The target is a fibronectin type-III domain-containing protein from Desulfatibacillum, and the sequence used may be a single domain of it.

Target sequence: MPGMRQYFICTLALILAFSIGCGKKGPPRAPHTQPPAPACGLEAEMLEDSRVRLTWNQAGCVAGGKVDGFAVFMAREKLDKEACKNCPMNFQRIATVHVGKFNPWQTQSDKAVHMTPVLEGFRYIFKVTAFGPGGEAQDSERVSVEAIPAAP

The site spans several strands and their adjoining loops. One loop presents Lys101, Phe102, Pro104 and Trp105, with Asp49 and Arg51 nearby. Farther along lie Met74, Arg76, Ile94 and the stretch from Pro117 to Leu119. The binder is a 94-residue minibinder that meets this surface with strands, a loop and its second helix.

Starting design: QLFGDNDYLLSMYFPVLSPNGEIIFSQEVEFYLKKGMSEEEVEKKFKKAEEEVLKEARKALKKEGYSEEVIKIQEKNIRREFKEVLESVKRNLQ

Backbone model:
């Protein structure tokens, strides 16, 4: 094995032909870092200008691993469909909210905020997934808002 | 102070929505803004970014065959967000 003396990587090319994915010499050492707790207190508010304000507790409601940020997910369905709180849905990641970045909508350090435009005529469903050095949390509870066409 | 050594790191997200509410394209704009940066310098950075985001959104919507009416709605949403974020940043730079 070259590399511990000077060469640490030459054997990777040799092994590639016979054992695809032999990229580690044994199981990785288990980090003692746990994943974050699920985000909690997620709320969605429909604003008059066709935007949704999402807020949630940035610090979590229970103890968990370090939080670097949150992935924000959105799904939609037509308003004429009966609401289903836990049905399978096509979620798309619409943003990442990082704990260490400036958040222009945030007014309290313990309340994360995200703003997203929506279109009338749909129900929008949101969830948030905290992440950090210990991996991803389980998803938050889902919240929904209905973007009802404006009436004069 | 939001960024350890007196700097702002900020990300903005611009989902481009079709009329049926699907995301057809998404942009992320990242700003590195130093504490004490002049209001003029910040405005210049935001105006440049806004122009680019508007250009790319219009291009994406035209490629998908959407009407000028739909495009203008998305452009209005983008301009509103830039205006609001810029105002928030100015409050924090003062």
């Amino acid at each position: 094995m070259p590399g511990m003396r000077q060469y640490f990587i030459c054997t990777l090319a040799l092994i590639l032909a016979f054992s695809i994915g032999c990229g580690k010499k044994g199981p990785p050492r288990a980090p003692h870092t746990q994943p974050p707790a699920p985000a909690c207190g997620l709320e969605a508010e429909m604003l008059e200008d066709s935007r949704v304000r999402l807020t949630w507790n940035q610090a979590g409601c229970v103890a968990g691993g370090k939080v670097d940020g949150f992935a924000v997910f959105m799904a939609r369905e037509k308003l004429d469909k009966e609401a289903c709180k836990n049905c399978p849905m096509n979620f798309q990641r619409i943003a990442t909210v990082h704990v260490g970045k400036f958040n222009p909508w945030q007014t309290q350090s313990d309340k994360a905020v995200h703003m997203t435009p929506v279109l009338e005529g749909f129900r929008y469903i949101f969830k948030v997934t905290a992440f950090g050095p210990g991996g991803e949390a389980q998803d938050s509870e889902r919240v929904s808002v209905e973007a009802i066409p404006a009436a004069p | 102070q939001l960024f350890g050594d007196n700097d702002y790191l900020l990300s903005m997200y611009f989902p481009v929505l079709s009329p049926n509410g699907e995301i057809i394209f998404s942009q992320e704009v990242e700003f590195y803004l130093k504490k004490g940066m002049s209001e003029e310098e910040v405005e210049k950075k935001f105006k440049k970014a806004e122009e680019e985001v508007l250009k790319e959104a219009r291009k994406a919507l035209k490629k998908e065959g959407y009407s000028e009416e739909v495009i203008k709605i998305q452009e209005k949403n983008i301009r509103r967000e830039f205006k609001e974020v810029l105002e928030s940043v100015k409050r924090n730079l003062q």

Every structure and outcome described here is a computational prediction, not a measurement. Each mutant is built on the baseline, the best design so far, and compared with it.

The first mutant has phenylalanine in place of Leu10, glutamine in place of Glu30 and glutamate in place of Arg80. Predicted binding is far weaker, and the binder cannot be placed reliably. In the baseline, Leu10 rests on the target's Phe102 and Pro104, Glu30 pairs with its Lys101, and Arg80 hydrogen-bonds to the backbone of its Asp49. Any of the three changes could be responsible.

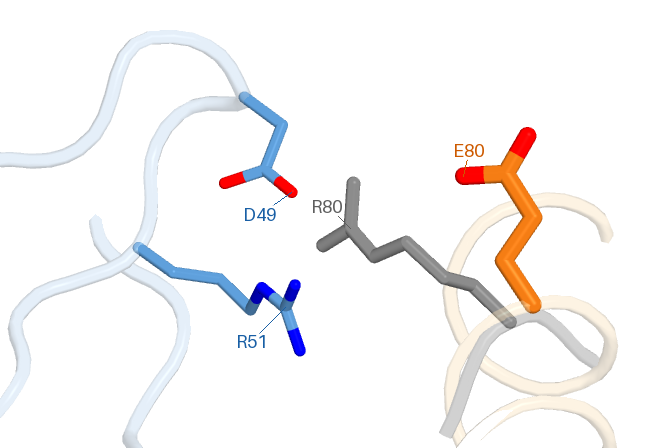
Glutamate in place of Arg80, overlaid on the baseline pose near Asp49 and Arg51, with the old side chain gray, the new one orange and target residues blue. Only one of the repeated predictions is pictured each time, with dashes for its possible hydrogen bonds; the text goes by what most predictions agree on, which may be fewer bonds.

Threonine in place of Phe3, aspartate in place of Asn20 and tyrosine in place of Val85 are together predicted to destabilize the complex. No dependable pose emerges. Phe3 has no consistent contact in the baseline, while Asn20's backbone bonds to the target's Arg76 and Val85 lies against its Pro104 and Trp105. Tyrosine may be too bulky there, but it is not tested alone.

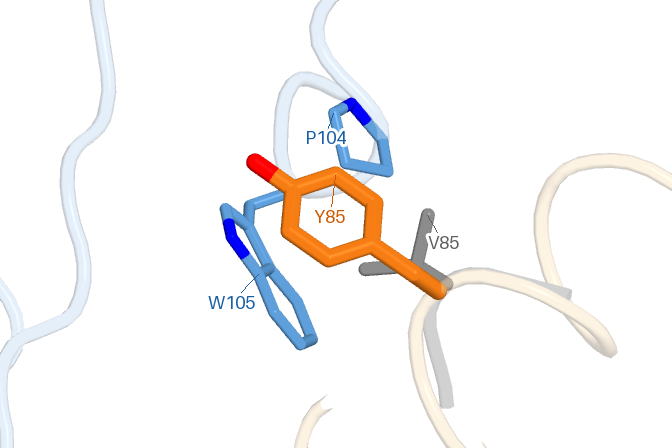
Tyrosine in place of Val85, overlaid on the baseline pose beside the target's Pro104 and Trp105.

With proline in place of Gly21, predicted binding is much weaker and the pose becomes uncertain. This loop glycine only grazes the target's Arg76, Leu119, Phe122 and Tyr124. Its value probably lies in a backbone shape that proline's ring cannot adopt.

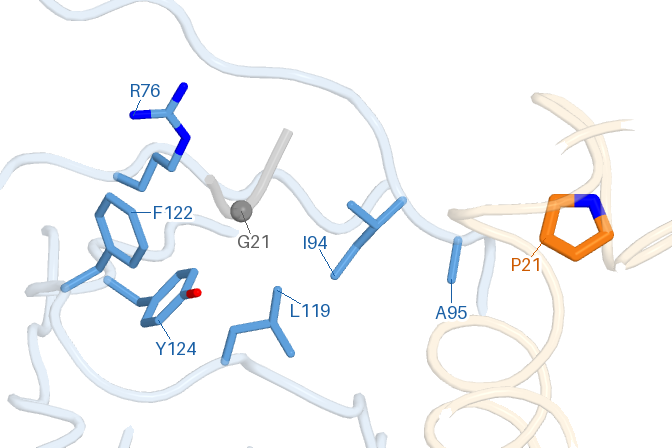
Proline in place of Gly21, overlaid on the baseline pose near the target's Arg76, Leu119, Phe122 and Tyr124.

Aspartate in place of Glu81 is predicted to destabilize the complex. The shorter acid forms a salt bridge with the target's Arg51 but gives up the glutamate's packing on Trp105, and the binder's Glu84 loses its packing on that ring too. The new charge pair apparently does not make up for this.

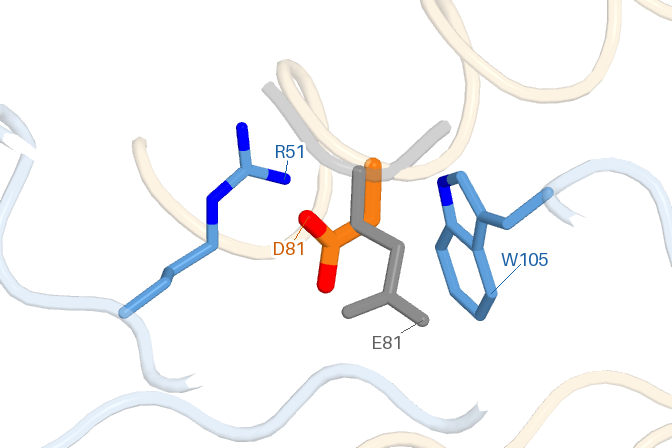
Aspartate in place of Glu81, with the target's Arg51 and Trp105.

Glutamine in place of Arg80 makes predicted binding far weaker, leaving no trustworthy pose. The arginine sits close to the like charge of the target's Arg51, which might look like a liability. Yet it also packs against that residue and bonds to the Asp49 backbone. Both mutants lacking it fare badly, suggesting that its reach and hydrogen bonding outweigh the repulsion.

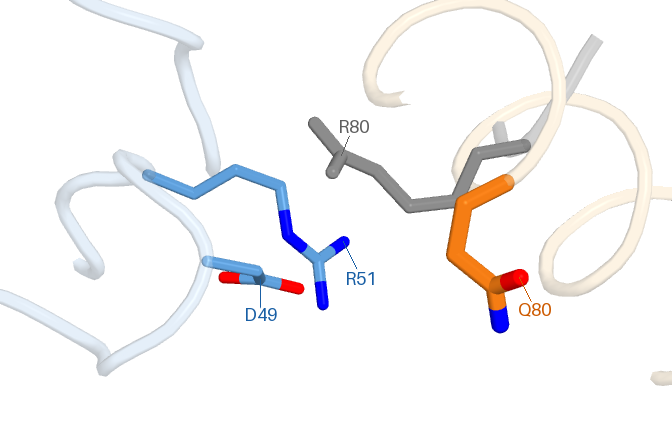
Glutamine in place of Arg80, with the target's Asp49 and Arg51.

Predicted binding is weaker with asparagine in place of Tyr13, and the binder's position is unresolved. The tyrosine covers the target's Ala95 and Thr96 and hydrogen-bonds to the Thr96 backbone. Asparagine is polar too, but probably too short to do both jobs.

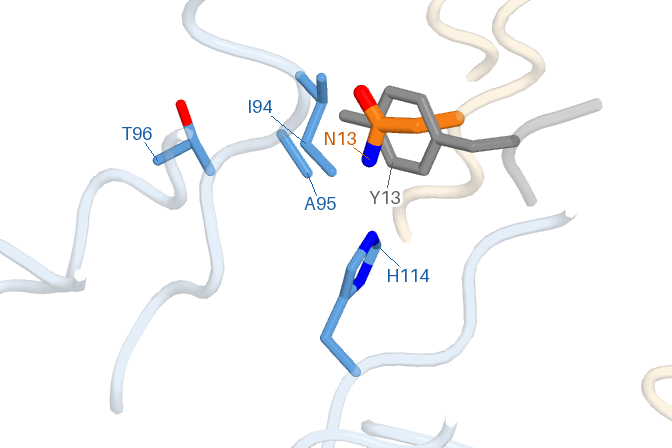
Asparagine in place of Tyr13, with the target's Ile94, Ala95, Thr96 and His114.

Aspartate in place of Glu81, alanine in place of Val85 and valine in place of Ser88 are jointly predicted to stabilize the complex, and this mutant becomes the baseline. Asp81 now both pairs with the target's Arg51 and touches Trp105. Ala85 keeps the contacts with Pro104 and Trp105, while Val88 stays on Pro104 without the serine's hydrogen bond.

The binder's first strand adjusts as well. Ser11 trades its hydrogen bond to the target's Lys101 for packing and gains a backbone bond to Phe102, and Met12 reaches Pro104, although Tyr8 leaves Phe102. A smaller residue at 85 and a nonpolar one at 88 may seat the target loop better. Since Asp81 alone was unfavorable, the gain seems to need at least one of them, but their shares cannot be separated.

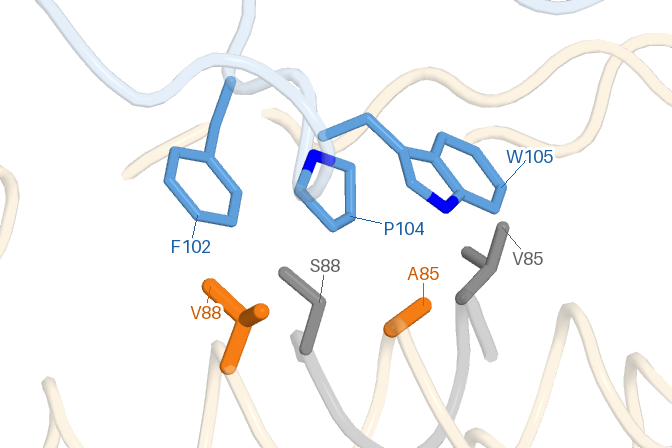
Alanine in place of Val85 and valine in place of Ser88, with the target's Phe102, Pro104 and Trp105.

The next mutant carries isoleucine in place of Leu10, arginine in place of Ile23 and aspartate in place of Glu30. It is predicted to destabilize the complex severely, with no reliable pose. The changes alter the shape facing the target's Phe102 and Pro104, put a charge where Ile23 meets its Met74 and Ile94, and shorten the acid that reaches its Lys101. Each is a plausible cause.

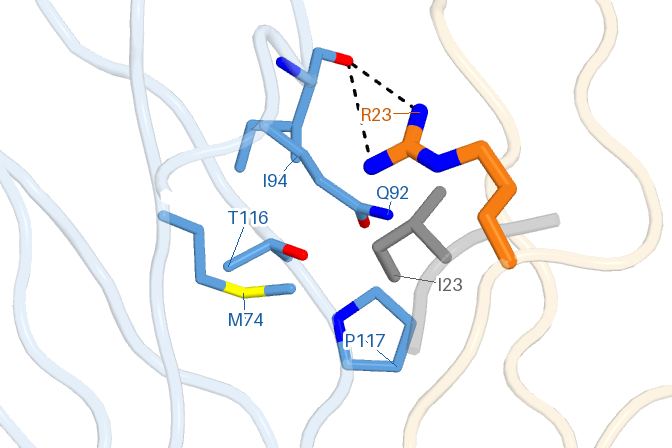
Arginine in place of Ile23, with the target's Met74, Gln92 and Ile94.

Proline in place of Gly21, now on the newer baseline, again gives far weaker predicted binding and an uncertain pose. Here the glycine's backbone hydrogen-bonds to the target's Tyr124. A proline that distorts the loop would account for both results.

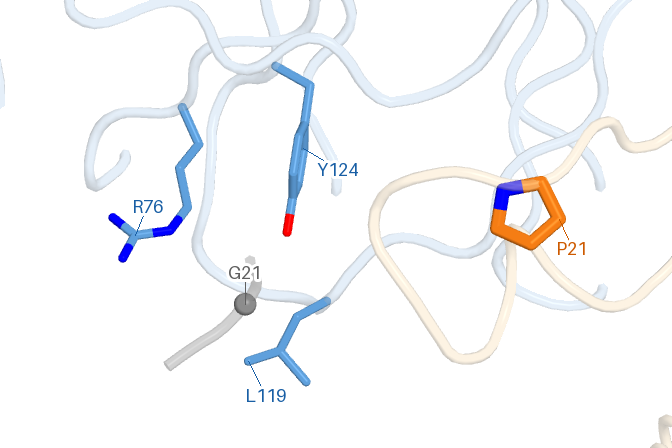
Proline in place of Gly21, overlaid on the baseline pose near the target's Arg76, Leu119 and Tyr124.

Glutamate in place of Met12 is predicted to destabilize the complex greatly, and the binder has no well-defined placement. Methionine lies against the target's Pro104 and Trp105. Burying a carboxylate on those rings would likely cost it water without supplying a countercharge.

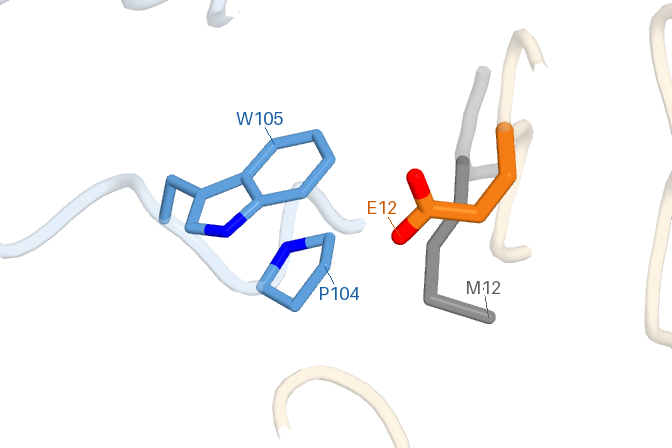
Glutamate in place of Met12, with the target's Pro104 and Trp105.

For proline in place of Ile23, predicted binding is weaker. Proline still touches the target's Met74 and Ile94 and packs on Gln92, but the backbone hydrogen bond to Gln92 disappears, as might be expected of a residue with no amide hydrogen. The binder's Glu30 also stops packing on the target's Lys101. Nonpolar contact alone seems insufficient at position 23.

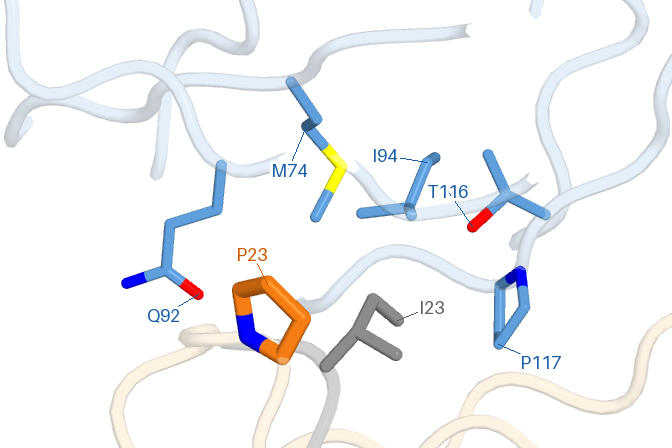
Proline in place of Ile23, with the target's Met74, Gln92 and Ile94.

Isoleucine in place of Leu17 leaves predicted binding essentially unchanged, so the leucine stays. Both isomers contact the target's Pro117 and Val118, and isoleucine adds Leu119. Elsewhere, the binder's Tyr8 and Tyr13 pick up the target's Phe102 and His114, respectively. These extra contacts bring no evident benefit.

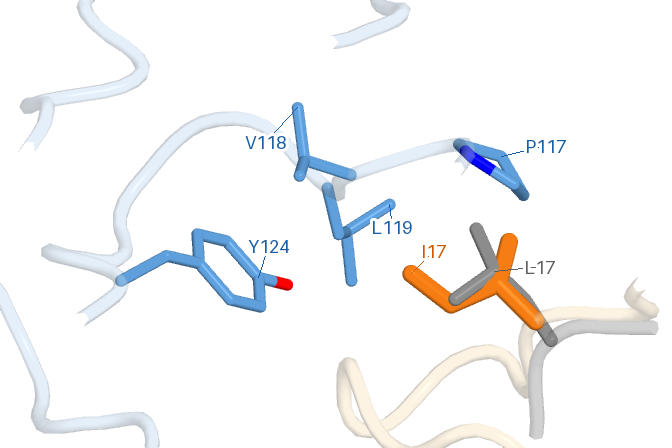
Isoleucine in place of Leu17, with the target's Pro117, Val118 and Leu119.

With leucine in place of Ile24, predicted binding is stronger, and the change is carried forward. Neither side chain on this second binder strand touches the target consistently, so the contacts do not explain the gain. Better packing within the binder is one possibility.

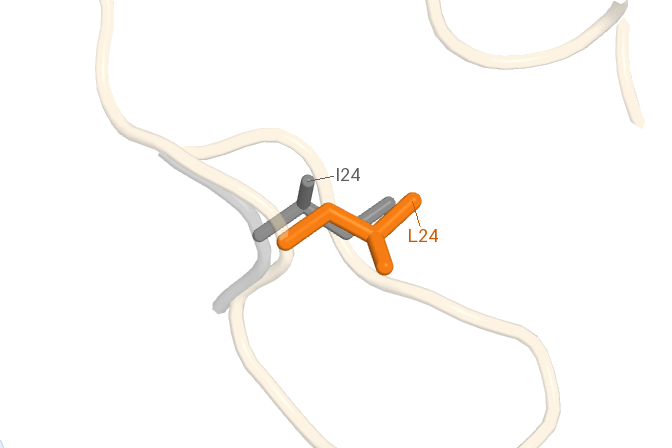
Leucine in place of Ile24, with no target residue close enough to draw.

Threonine in place of Ser18 is predicted to stabilize the complex and joins the baseline. Either residue only brushes the target's Leu119. The new contacts appear elsewhere: the binder's Tyr13 meets the target's His114, Glu28 pairs with its Lys101, and Leu33 rests on its Phe102. The effect looks indirect, perhaps through the shape of the binder's loop.

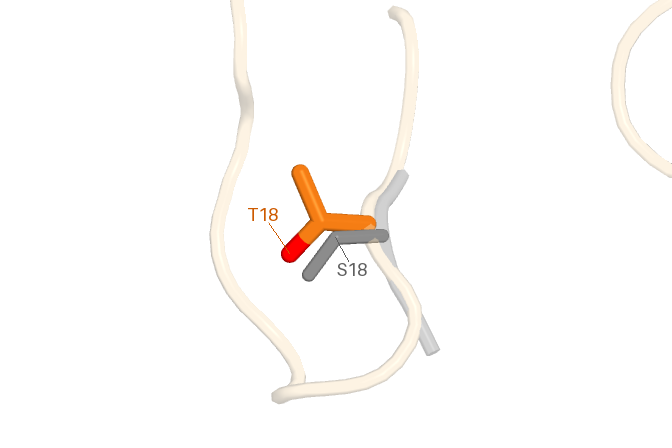
Threonine in place of Ser18, with no target residue close enough to draw.

Leucine in place of Val89 weakens predicted binding. It still touches the target's Phe102, but the binder's Phe3 and Leu33 lose that ring, and Glu30 no longer packs on the target's Lys101. The longer side chain probably crowds a pocket that several residues share.

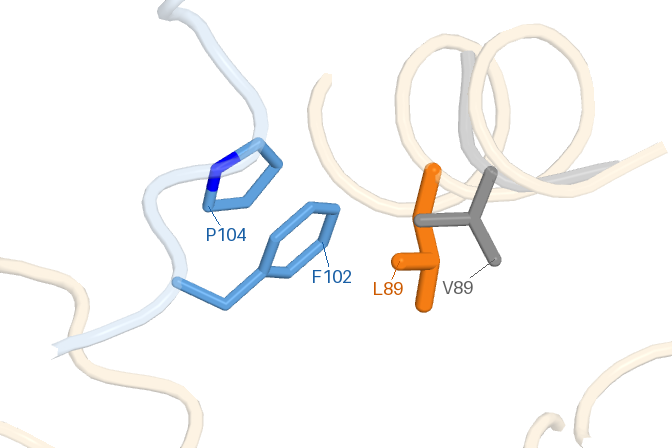
Leucine in place of Val89, with the target's Phe102 and Pro104.

The best design is therefore the baseline with Thr18, Leu24, Asp81, Ala85 and Val88. Its predicted binding is far stronger than that of the starting design, and its interface is modelled with confidence.

Final design: QLFGDNDYLLSMYFPVLTPNGEILFSQEVEFYLKKGMSEEEVEKKFKKAEEEVLKEARKALKKEGYSEEVIKIQEKNIRRDFKEALEVVKRNLQ

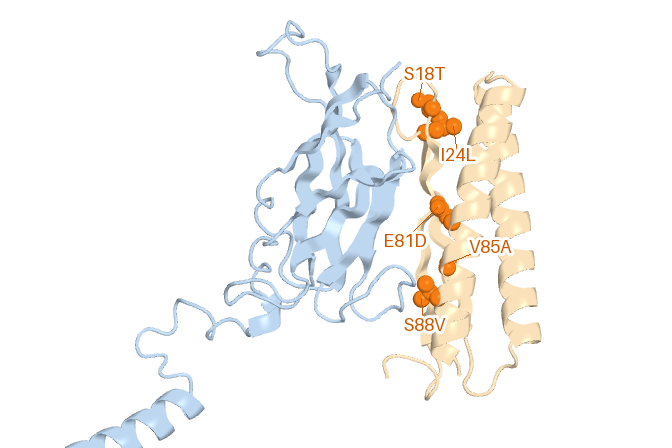
The final complex, with the target pale blue, the binder pale orange and side chains that differ from the start as orange spheres.

The predictions favor a snug, nonpolar fit around the target's Phe102, Pro104 and Trp105. The binder supplies it with Leu10, Met12 and compact helix residues at 85, 88 and 89, while its backbone at 9 and 11 bonds to Phe102. Charged contacts border this patch: the binder's Glu28 and Glu30 face the target's Lys101, Asp81 and Glu84 face Arg51, and Arg80 reaches Asp49.

Farther along, the models favor tyrosine at binder position 13 against the target's Ala95 and Thr96, leucine or isoleucine at 17, glycine at 21, and a nonpolar residue able to make a backbone hydrogen bond at 23. Leucine at 24 and threonine at 18 are preferred despite having little or no target contact. The predictions argue against an acid at 12, a short polar residue at 13, proline at 21 or 23, losing the arginine at 80, extra bulk at 89, and shortening Glu81 without the accompanying helix changes.